The target is HycI, a hydrogenase maturation peptidase from Thermococci. The site considered here spans helices and loops, with a hydrophobic patch bordered by charged and polar side chains.

Target sequence: MLKDFLRGAKKVVICGIGNDVRGDDAFGVIVAEELKNRLKSDKIVILNCGEVPESYVGKIINENPTHVIFIDAVDFGGKPGEIVIADPEGTLGESFSTHKLPLKLLVGYLKQNISAKFILIGCQPKQLGLFVEMSEEVRESAEKLVEILVQELEF

Starting minibinder sequence: GPKRKLTLAEQAAYDARYRAVMKIGDKEEKLDTIIDVLTELQDGADLSDPGDKRLYPKFFILYLAVAAQ

Predicted starting complex, target first:
């Protein structure tokens, strides 16, 4: 699935989304930071977006990527640490938090400005408390996802 | 459902909503209102149509400006 998504990739932007002081909500930003340490390519731009990926729309558009990968903690009713791959404009790209822009709306704007393929990689959180540690299940999944992405993004 | 071209009256109504949003005093209420408009446009309008295409970016850019305040 990820290999097929990346077929024909020439420029990839990876957006890690989350909050590193809210337990498993750190998933996307931890993966993004580890990928920055592991990947050295001018064809791959890795963004630690925190909770405001919309602040990076100018950067994303300017890179004019062929592929954009969003990485985030997503409550889809799975087991803690379970990974889902989805269309960010689908149901999993919606958010009802008061100040968090739904990912589907960000992608809607990006699609008017760039001709990229978009994918969301989500991880089911176990614990989200302020200043709570990341759960072992989610941390293990972050480590596994980093290894997979390092392998798939060597081009 | 199926997306459709907005009428001129509907386009004018969105322009009026833009001005009304700018008058909202509370930042959080303003951001939530813009999200509602963006969702409505994304779900209901044919955003490839030149007359309708302008509305989504207009509200998205307003969201960015308000969020940065």
């Amino acid at each position: 699935m990820l290999k097929d998504f990346l077929r024909g990739a020439k420029k990839v932007v990876i957006c890690g989304i989350g909050n590193d002081v809210r337990g498993d909500d750190a998933f996307g930003v931890i993966v993004a930071e580890e990928l920055k340490n592991r990947l050295k390519s001018d064809k791959i731009v890795i963004l630690n977006c925190g909770e405001v990926p919309e602040s990076y729309v100018g950067k994303i558009i300017n890179e004019n990527p062929t592929h954009v990968i969003f990485i985030d903690a997503v409550d889809f009713g799975g087991k803690p640490g379970e990974i889902v791959i989805a269309d960010p404009e689908g149901t999993l790209g919606e958010s009802f938090s008061t100040h968090k822009l739904p990912l589907k709306l960000l992608v809607g704007y990006l699609k008017q400005n760039i001709s990229a393929k978009f994918i969301l990689i989500g991880c089911q959180p176990k614990q989200l408390g302020l200043f709570v540690e990341m759960s072992e299940e989610v941390r293990e999944s972050a480590e596994k996802l980093v290894e997979i992405l390092v392998q798939e993004l060597e081009f | 459902g199926p997306k459709r071209k907005l009428t001129l009256a509907e386009q004018a109504a969105y322009d009026a909503r833009y001005r009304a949003v700018m008058k909202i005093g509370d930042k959080e209420e303003k951001l939530d209102t813009i999200i509602d408009v963006l969702t409505e446009l994304q779900d209901g309008a044919d955003l490839s149509d030149p007359g309708d295409k302008r509305l989504y970016p207009k509200f998205f850019i307003l969201y960015l400006a308000v969020a940065a305040q």

The 69-residue binder lays its second and third helices against target Leu101, Pro102, Leu105, Leu106 and Tyr109, with target Glu54, Lys104 and Gln112 nearby. Each candidate carries mutations in the binder and is compared with the incumbent, the best design so far. All structures and outcomes here are computed rather than measured.

Problem: Does mutating phenylalanine 60 to leucine and tyrosine 63 to methionine weaken or strengthen the binder's predicted grip?

Solution: It greatly weakens the predicted grip. On helix 3, the binder's Phe60 rests against target Leu101, Leu106 and Tyr109, and its Tyr63 against target Glu54 and Leu101. Without these rings, no reliable bound position emerges, suggesting that smaller hydrophobic side chains cannot replace the pair.

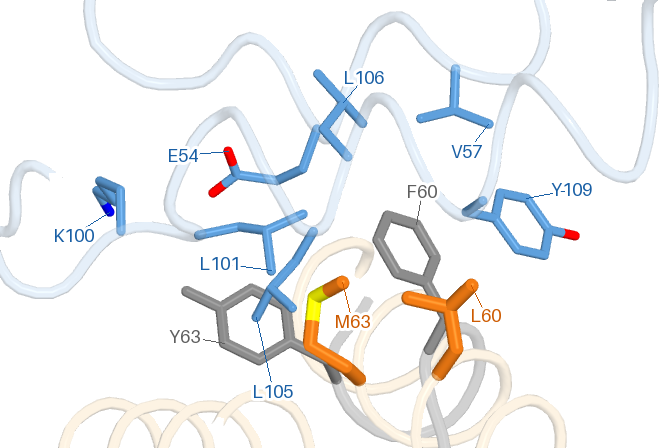
Phenylalanine 60 to leucine and tyrosine 63 to methionine, old side chains gray and new orange, with target residues including Glu54, Leu101 and Tyr109 in blue. Dashes in these pictures mark polar contacts in a single prediction; the discussion ignores those that don't recur across predictions.

Problem: How does a candidate with isoleucine 35 to asparagine and leucine 38 to arginine compare with the incumbent?

Solution: It probably underperforms by a wide margin. The original helix 2 residues cover target Leu101, Pro102 and Leu105. The candidate cannot be placed confidently, plausibly because burying an amide and a charge against hydrocarbon is costly.

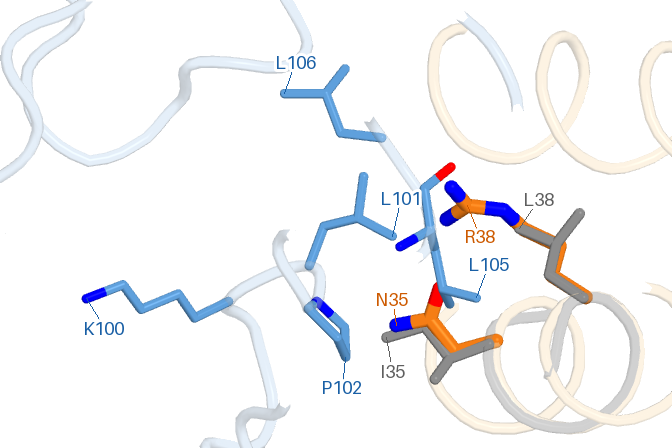
Isoleucine 35 to asparagine and leucine 38 to arginine, overlaid on the earlier pose beside target Leu101, Pro102 and Leu105.

Problem: Which tag fits threonine 39 to tryptophan with tyrosine 63 to phenylalanine: better, worse or tie?

Solution: Far worse, by prediction. Binder Thr39 only grazes target Leu105, while binder Tyr63 meets target Glu54 and Leu101. The candidate's placement is uncertain, so the added bulk, the missing hydroxyl or both could be responsible.

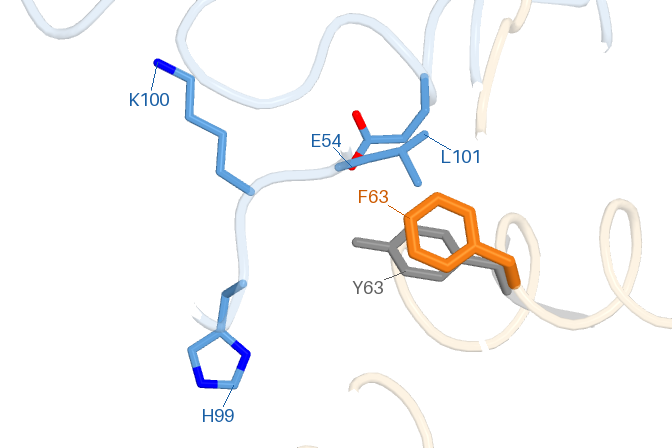
Tyrosine 63 to phenylalanine, overlaid on the earlier pose beside target Glu54 and Leu101.

Problem: Is the predicted grip weakened or strengthened by isoleucine 35 to threonine and tyrosine 56 to arginine?

Solution: It is predicted to weaken. The binder's smaller Thr35 keeps target Pro102 but loses Leu101. Binder Tyr56 hydrogen-bonds to the target's Leu105 backbone and lies against Gly108 and Tyr109; arginine instead bonds to the target's Gly108 backbone and touches Gln112. Both mutations appear to uncover hydrophobic surface.

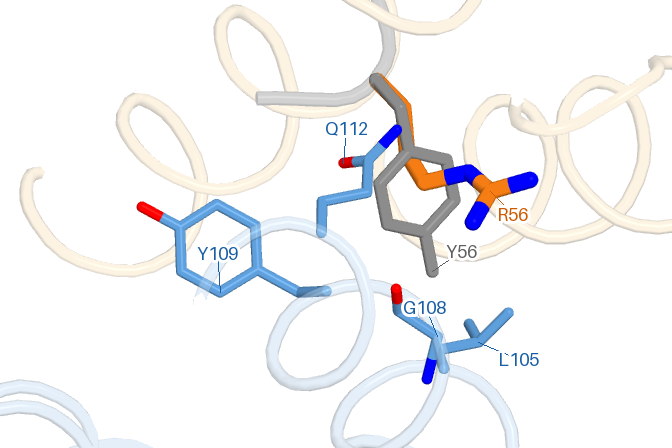
Tyrosine 56 to arginine, with target Leu105, Gly108, Tyr109 and Gln112.

Problem: How does leucine 47 to serine with tyrosine 63 to arginine fare against the incumbent?

Solution: It probably falls far short. Binder Leu47, in a loop, hardly reaches target Gln112, so the likelier cause is replacing the ring beside target Leu101 with a flexible, charged chain. Arginine could in principle pair with target Glu54, but no dependable complex emerges.

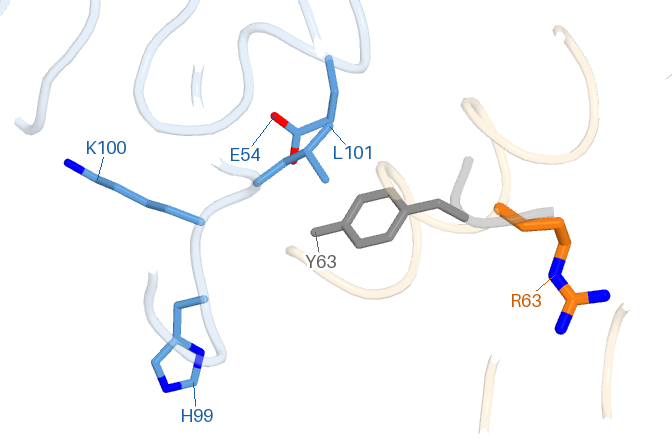
Tyrosine 63 to arginine, with target Glu54 and Leu101.

Problem: Is threonine 39 to tyrosine with proline 57 to leucine better, worse or a tie?

Solution: Worse, as modelled. Binder Tyr39 gains a hydrogen bond to the target's Glu94 backbone and contacts its Pro102 and Leu105. Binder Leu57 retains proline's partners, target Tyr109 and Gln112. Elsewhere, binder Leu47 gains target Gln112, but binder Ile35 loses target Leu101, a hydrophobic contact that may outweigh the additions.

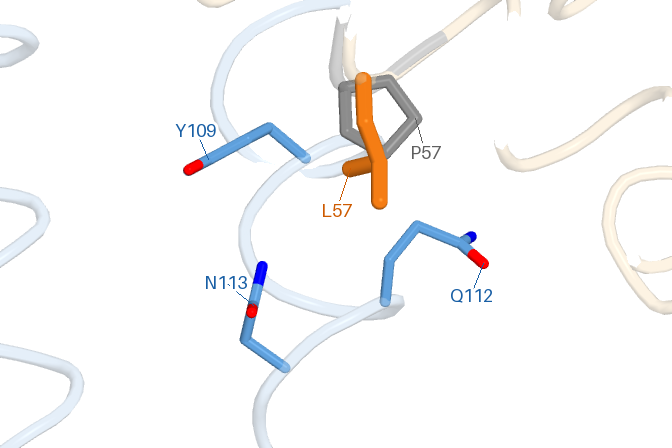
Proline 57 to leucine, with target Tyr109, Gln112 and Asn113.

Problem: Do glutamine 42 to histidine and alanine 67 to glutamine loosen or tighten the modelled grip?

Solution: They tighten the modelled grip greatly, and this candidate becomes the incumbent. On helix 2, binder His42 preserves glutamine's packing against target Lys104 and Leu105 and its hydrogen bond to the Lys104 backbone, while adding packing and a hydrogen bond with target Glu89. On helix 3, binder Gln67 touches and hydrogen-bonds to target Glu54, where alanine has no lasting partner. Each mutation offers a donor to an acidic side chain, so either or both may contribute.

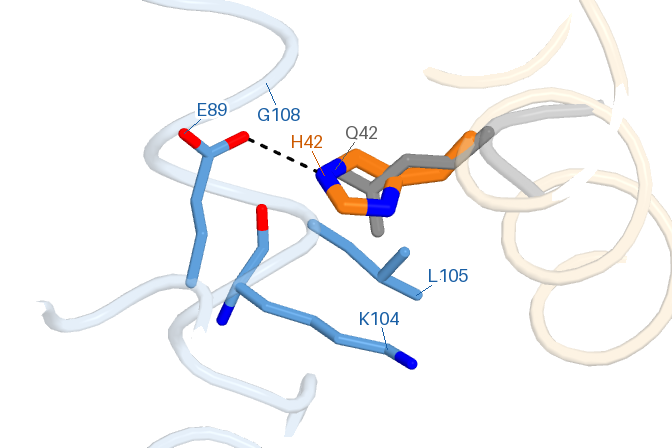
Glutamine 42 to histidine, with target Glu89, Lys104 and Leu105.

Problem: How does leucine 38 to methionine with glutamine 67 to asparagine compare with the new incumbent?

Solution: It probably underperforms. Binder Met38 still covers target Leu105, and binder Tyr56 gains packing there. Binder Asn67, however, is a carbon shorter than glutamine and merely brushes target Val52 and Glu54. Its lost hydrogen bond suggests that reach matters here.

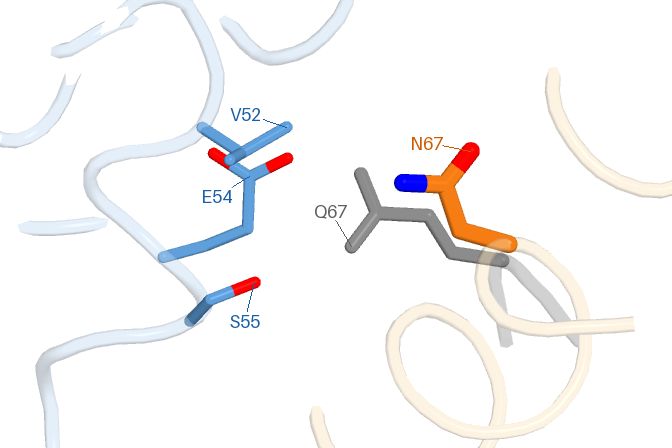
Glutamine 67 to asparagine, with target Val52, Glu54 and Ser55.

Problem: Better, worse or tie for threonine 39 to glutamine with tyrosine 63 to serine?

Solution: Far worse, the prediction says. Binder position 39 stays marginal beside target Leu105, while the binder's small Ser63 scarcely reaches target Leu101, which tyrosine covers. Binder His42 also loses its bond to the target's Lys104 backbone. Removing the ring is the likeliest cause.

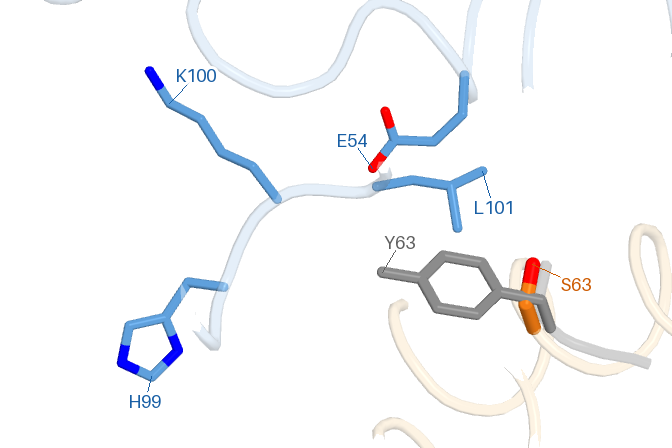
Tyrosine 63 to serine, with target Glu54 and Leu101.

Problem: What happens to the predicted grip with aspartate 32 to glutamate and leucine 64 to tyrosine?

Solution: It is expected to weaken sharply. Binder position 32 gives up a faint contact with target Thr98. Binder Tyr64 keeps leucine's contact with target Glu54 and adds Ser55, but binder His42 loses its bond to the target's Lys104 backbone. The larger ring may shift how the binder sits.

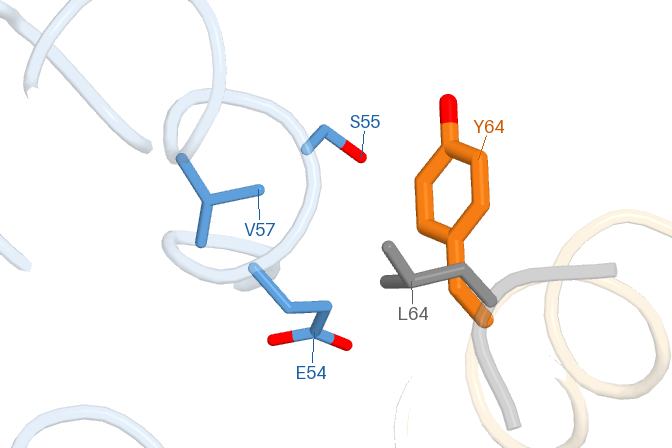
Leucine 64 to tyrosine, with target Glu54, Ser55 and Val57.

Problem: How does isoleucine 35 to lysine with lysine 53 to histidine stand against the incumbent?

Solution: It probably does worse. Binder Lys35 keeps target Leu101 and bonds to the target's Lys100 backbone, but abandons Pro102. Binder His53 contacts target Gln112, which lysine only skims, and bonds to it through its own backbone. These polar gains apparently cannot replace isoleucine's hydrophobic fit.

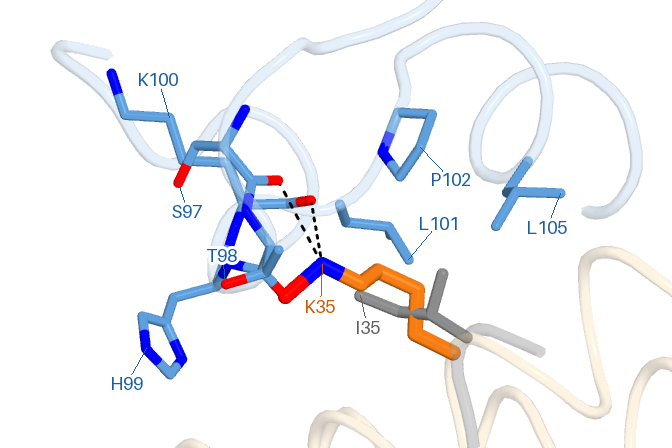
Isoleucine 35 to lysine, with target Lys100, Leu101 and Pro102.

Problem: Which tag suits glutamate 28 to histidine with histidine 42 to glutamate: better, worse or tie?

Solution: Far worse, as computed. Binder position 28 loses its hydrogen bond and packing with target His99. Binder Glu42 retains target Leu105 but forfeits histidine's bonds to target Glu89 and the Lys104 backbone. It also brings a negative charge close to that glutamate, so repulsion probably contributes.

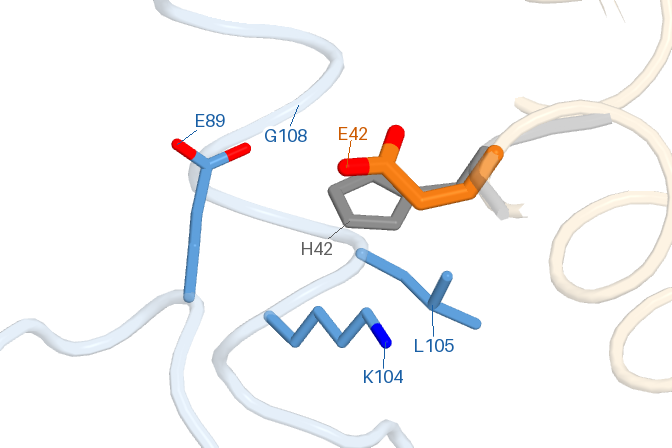
Histidine 42 to glutamate, with target Glu89, Lys104 and Leu105.

Problem: Do proline 57 to asparagine and isoleucine 61 to histidine weaken or strengthen the predicted grip?

Solution: They strengthen the predicted grip, and both are carried forward in the incumbent. Binder Asn57 keeps proline's contact with target Tyr109 and adds a hydrogen bond to target Gln112. Binder His61 packs against and hydrogen-bonds to target Tyr109, which isoleucine hardly meets. Both seem suited to these polar groups, and removing proline may also ease helix 3, but their shares cannot be separated.

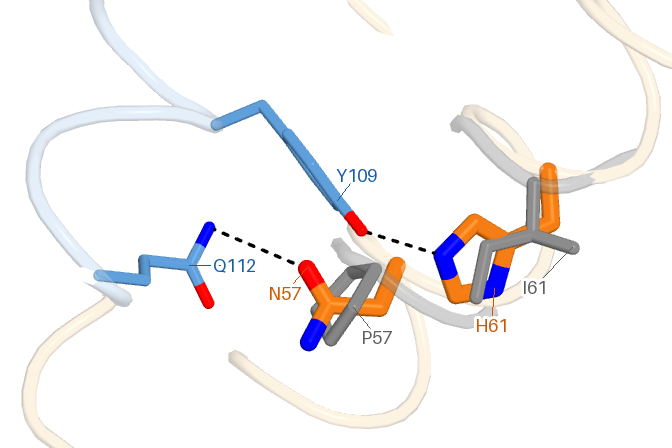
Proline 57 to asparagine and isoleucine 61 to histidine, with target Tyr109 and Gln112.

Problem: How does lysine 3 to arginine with aspartate 52 to glycine compare with this incumbent?

Solution: It probably matches the incumbent, which stays. Neither binder position, one in a loop and the other on helix 3, has a lasting target contact before or after mutation, which likely explains the tie.

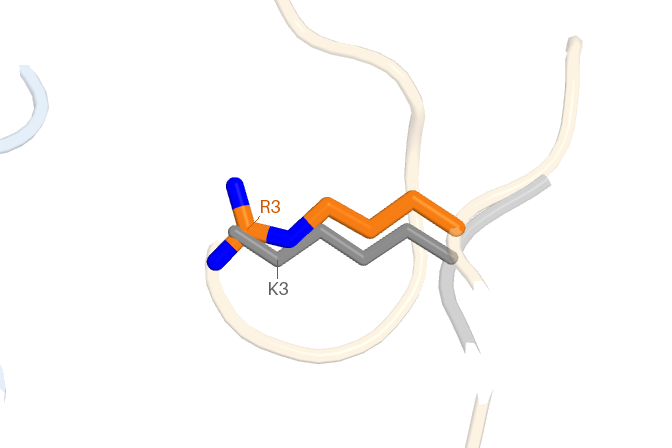
Lysine 3 to arginine, with no target residue near enough to draw.

Problem: Is histidine 42 to valine with phenylalanine 60 to aspartate better, worse or a tie?

Solution: Far worse, by prediction, with no trustworthy bound arrangement. Valine's side chain cannot make histidine's hydrogen bonds to target Glu89 and Lys104. Aspartate would put a charge where binder Phe60 nestles among target Val57, Leu101, Leu106 and Tyr109. Either could be damaging.

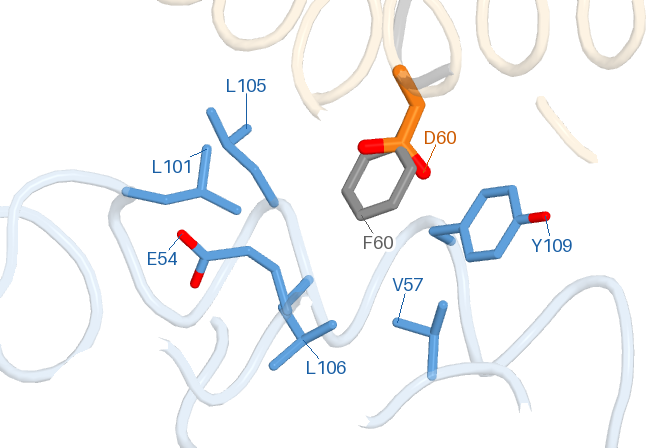
Phenylalanine 60 to aspartate, overlaid on the earlier pose beside target Val57, Leu101, Leu106 and Tyr109.

Problem: Do glutamate 28 to arginine and leucine 31 to glutamate loosen or tighten the modelled grip?

Solution: Neither: the modelled grip is essentially unchanged, and the incumbent stays. Target Lys100 loses a salt bridge from binder Glu28 and packing from binder Leu31. Binder Arg28 instead touches and hydrogen-bonds to target His99, while binder Glu31 finds no steady partner. This edge of the interface seems adaptable.

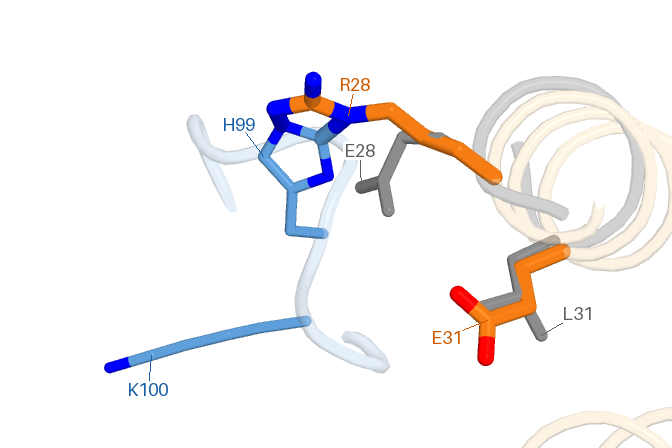
Glutamate 28 to arginine and leucine 31 to glutamate, with target His99 and Lys100.

Problem: How does tyrosine 56 to phenylalanine with glutamine 67 to glutamate fare against the incumbent?

Solution: It probably draws level and is not carried forward. Binder Phe56 loses the hydrogen bond to the target's Leu105 backbone but packs against Leu105 and Gly108 as well as Tyr109. Binder Glu67 still touches target Glu54, with like charges replacing a hydrogen bond. Extra packing may offset the losses, though the contacts do not clearly explain the tie.

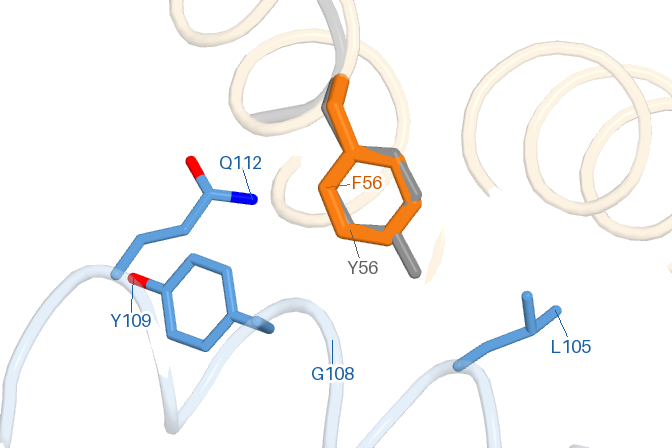
Tyrosine 56 to phenylalanine, with target Leu105, Gly108 and Tyr109.

Problem: Better, worse or tie for leucine 47 to threonine with lysine 53 to asparagine?

Solution: Worse, as modelled. Binder position 47 only grazes target Gln112 either way, while binder Asn53 keeps lysine's packing on that residue and adds a hydrogen bond. The contacts do not account for the decline.

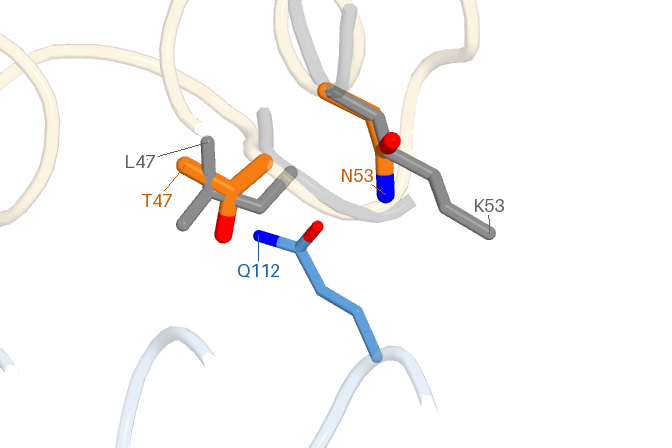
Leucine 47 to threonine and lysine 53 to asparagine, with target Gln112.

Problem: Is the predicted grip weakened or strengthened by aspartate 32 to proline and phenylalanine 60 to isoleucine?

Solution: It is predicted to weaken. Binder Pro32 trades a salt bridge with target Lys100 for contact with target Thr98 and His99. Binder Ile60 keeps target Tyr109 but loses Val57, Leu101 and Leu106. Binder Glu28 and Ile35 pick up target His99, and binder Tyr63 bonds to the target's Leu101 backbone. These gains apparently cannot offset the lost ring, the lost salt bridge and possible strain from proline in helix 2.

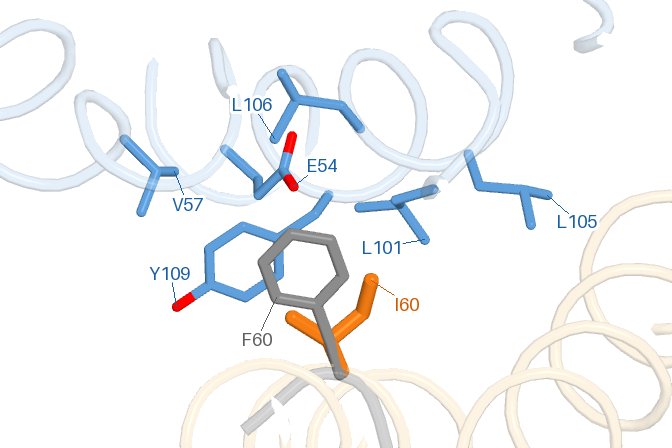
Phenylalanine 60 to isoleucine, with target Val57, Leu101, Leu106 and Tyr109.

The best design overall, predicted to be far better than the start, combines glutamine 42 to histidine, proline 57 to asparagine, isoleucine 61 to histidine and alanine 67 to glutamine.

Its sequence: GPKRKLTLAEQAAYDARYRAVMKIGDKEEKLDTIIDVLTELHDGADLSDPGDKRLYNKFFHLYLAVQAQ

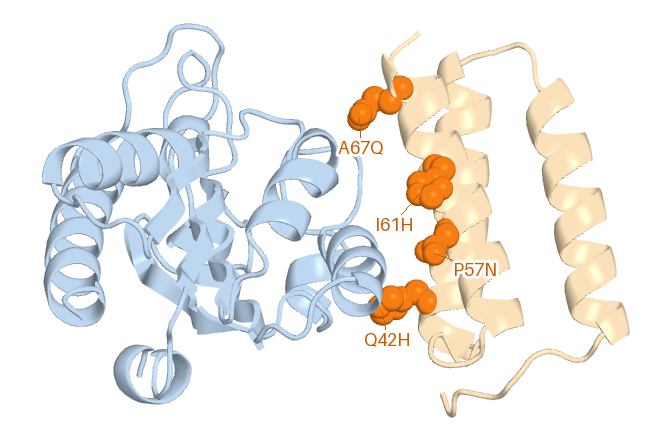
The final complex, with the target pale blue, the binder pale orange and side chains that differ from the start as orange spheres.

Because mutations come in pairs, preferences at single positions are inferences. The predictions favor a hydrophobic centre: aliphatic Ile35 and Leu38 on the binder over target Leu101, Pro102 and Leu105, and the binder's Phe60 and Tyr63 rings around target Leu101. Binder position 56 appears to accept either tyrosine or phenylalanine.

Around that centre, they favor polar side chains that reach a partner: binder His42 for target Glu89, binder Gln67 for target Glu54, and binder Asn57 and His61 for target Gln112 and Tyr109. Binder Asp32 and Asp43 supply salt bridges to target Lys100 and Lys104, while binder positions 28 and 31 allow some freedom. In the binder, the predictions disfavor polar residues at 35, losing the ring at 60 or 63, bulky aromatics at 39 or 64, an acid at 42 and shortening the glutamine at 67.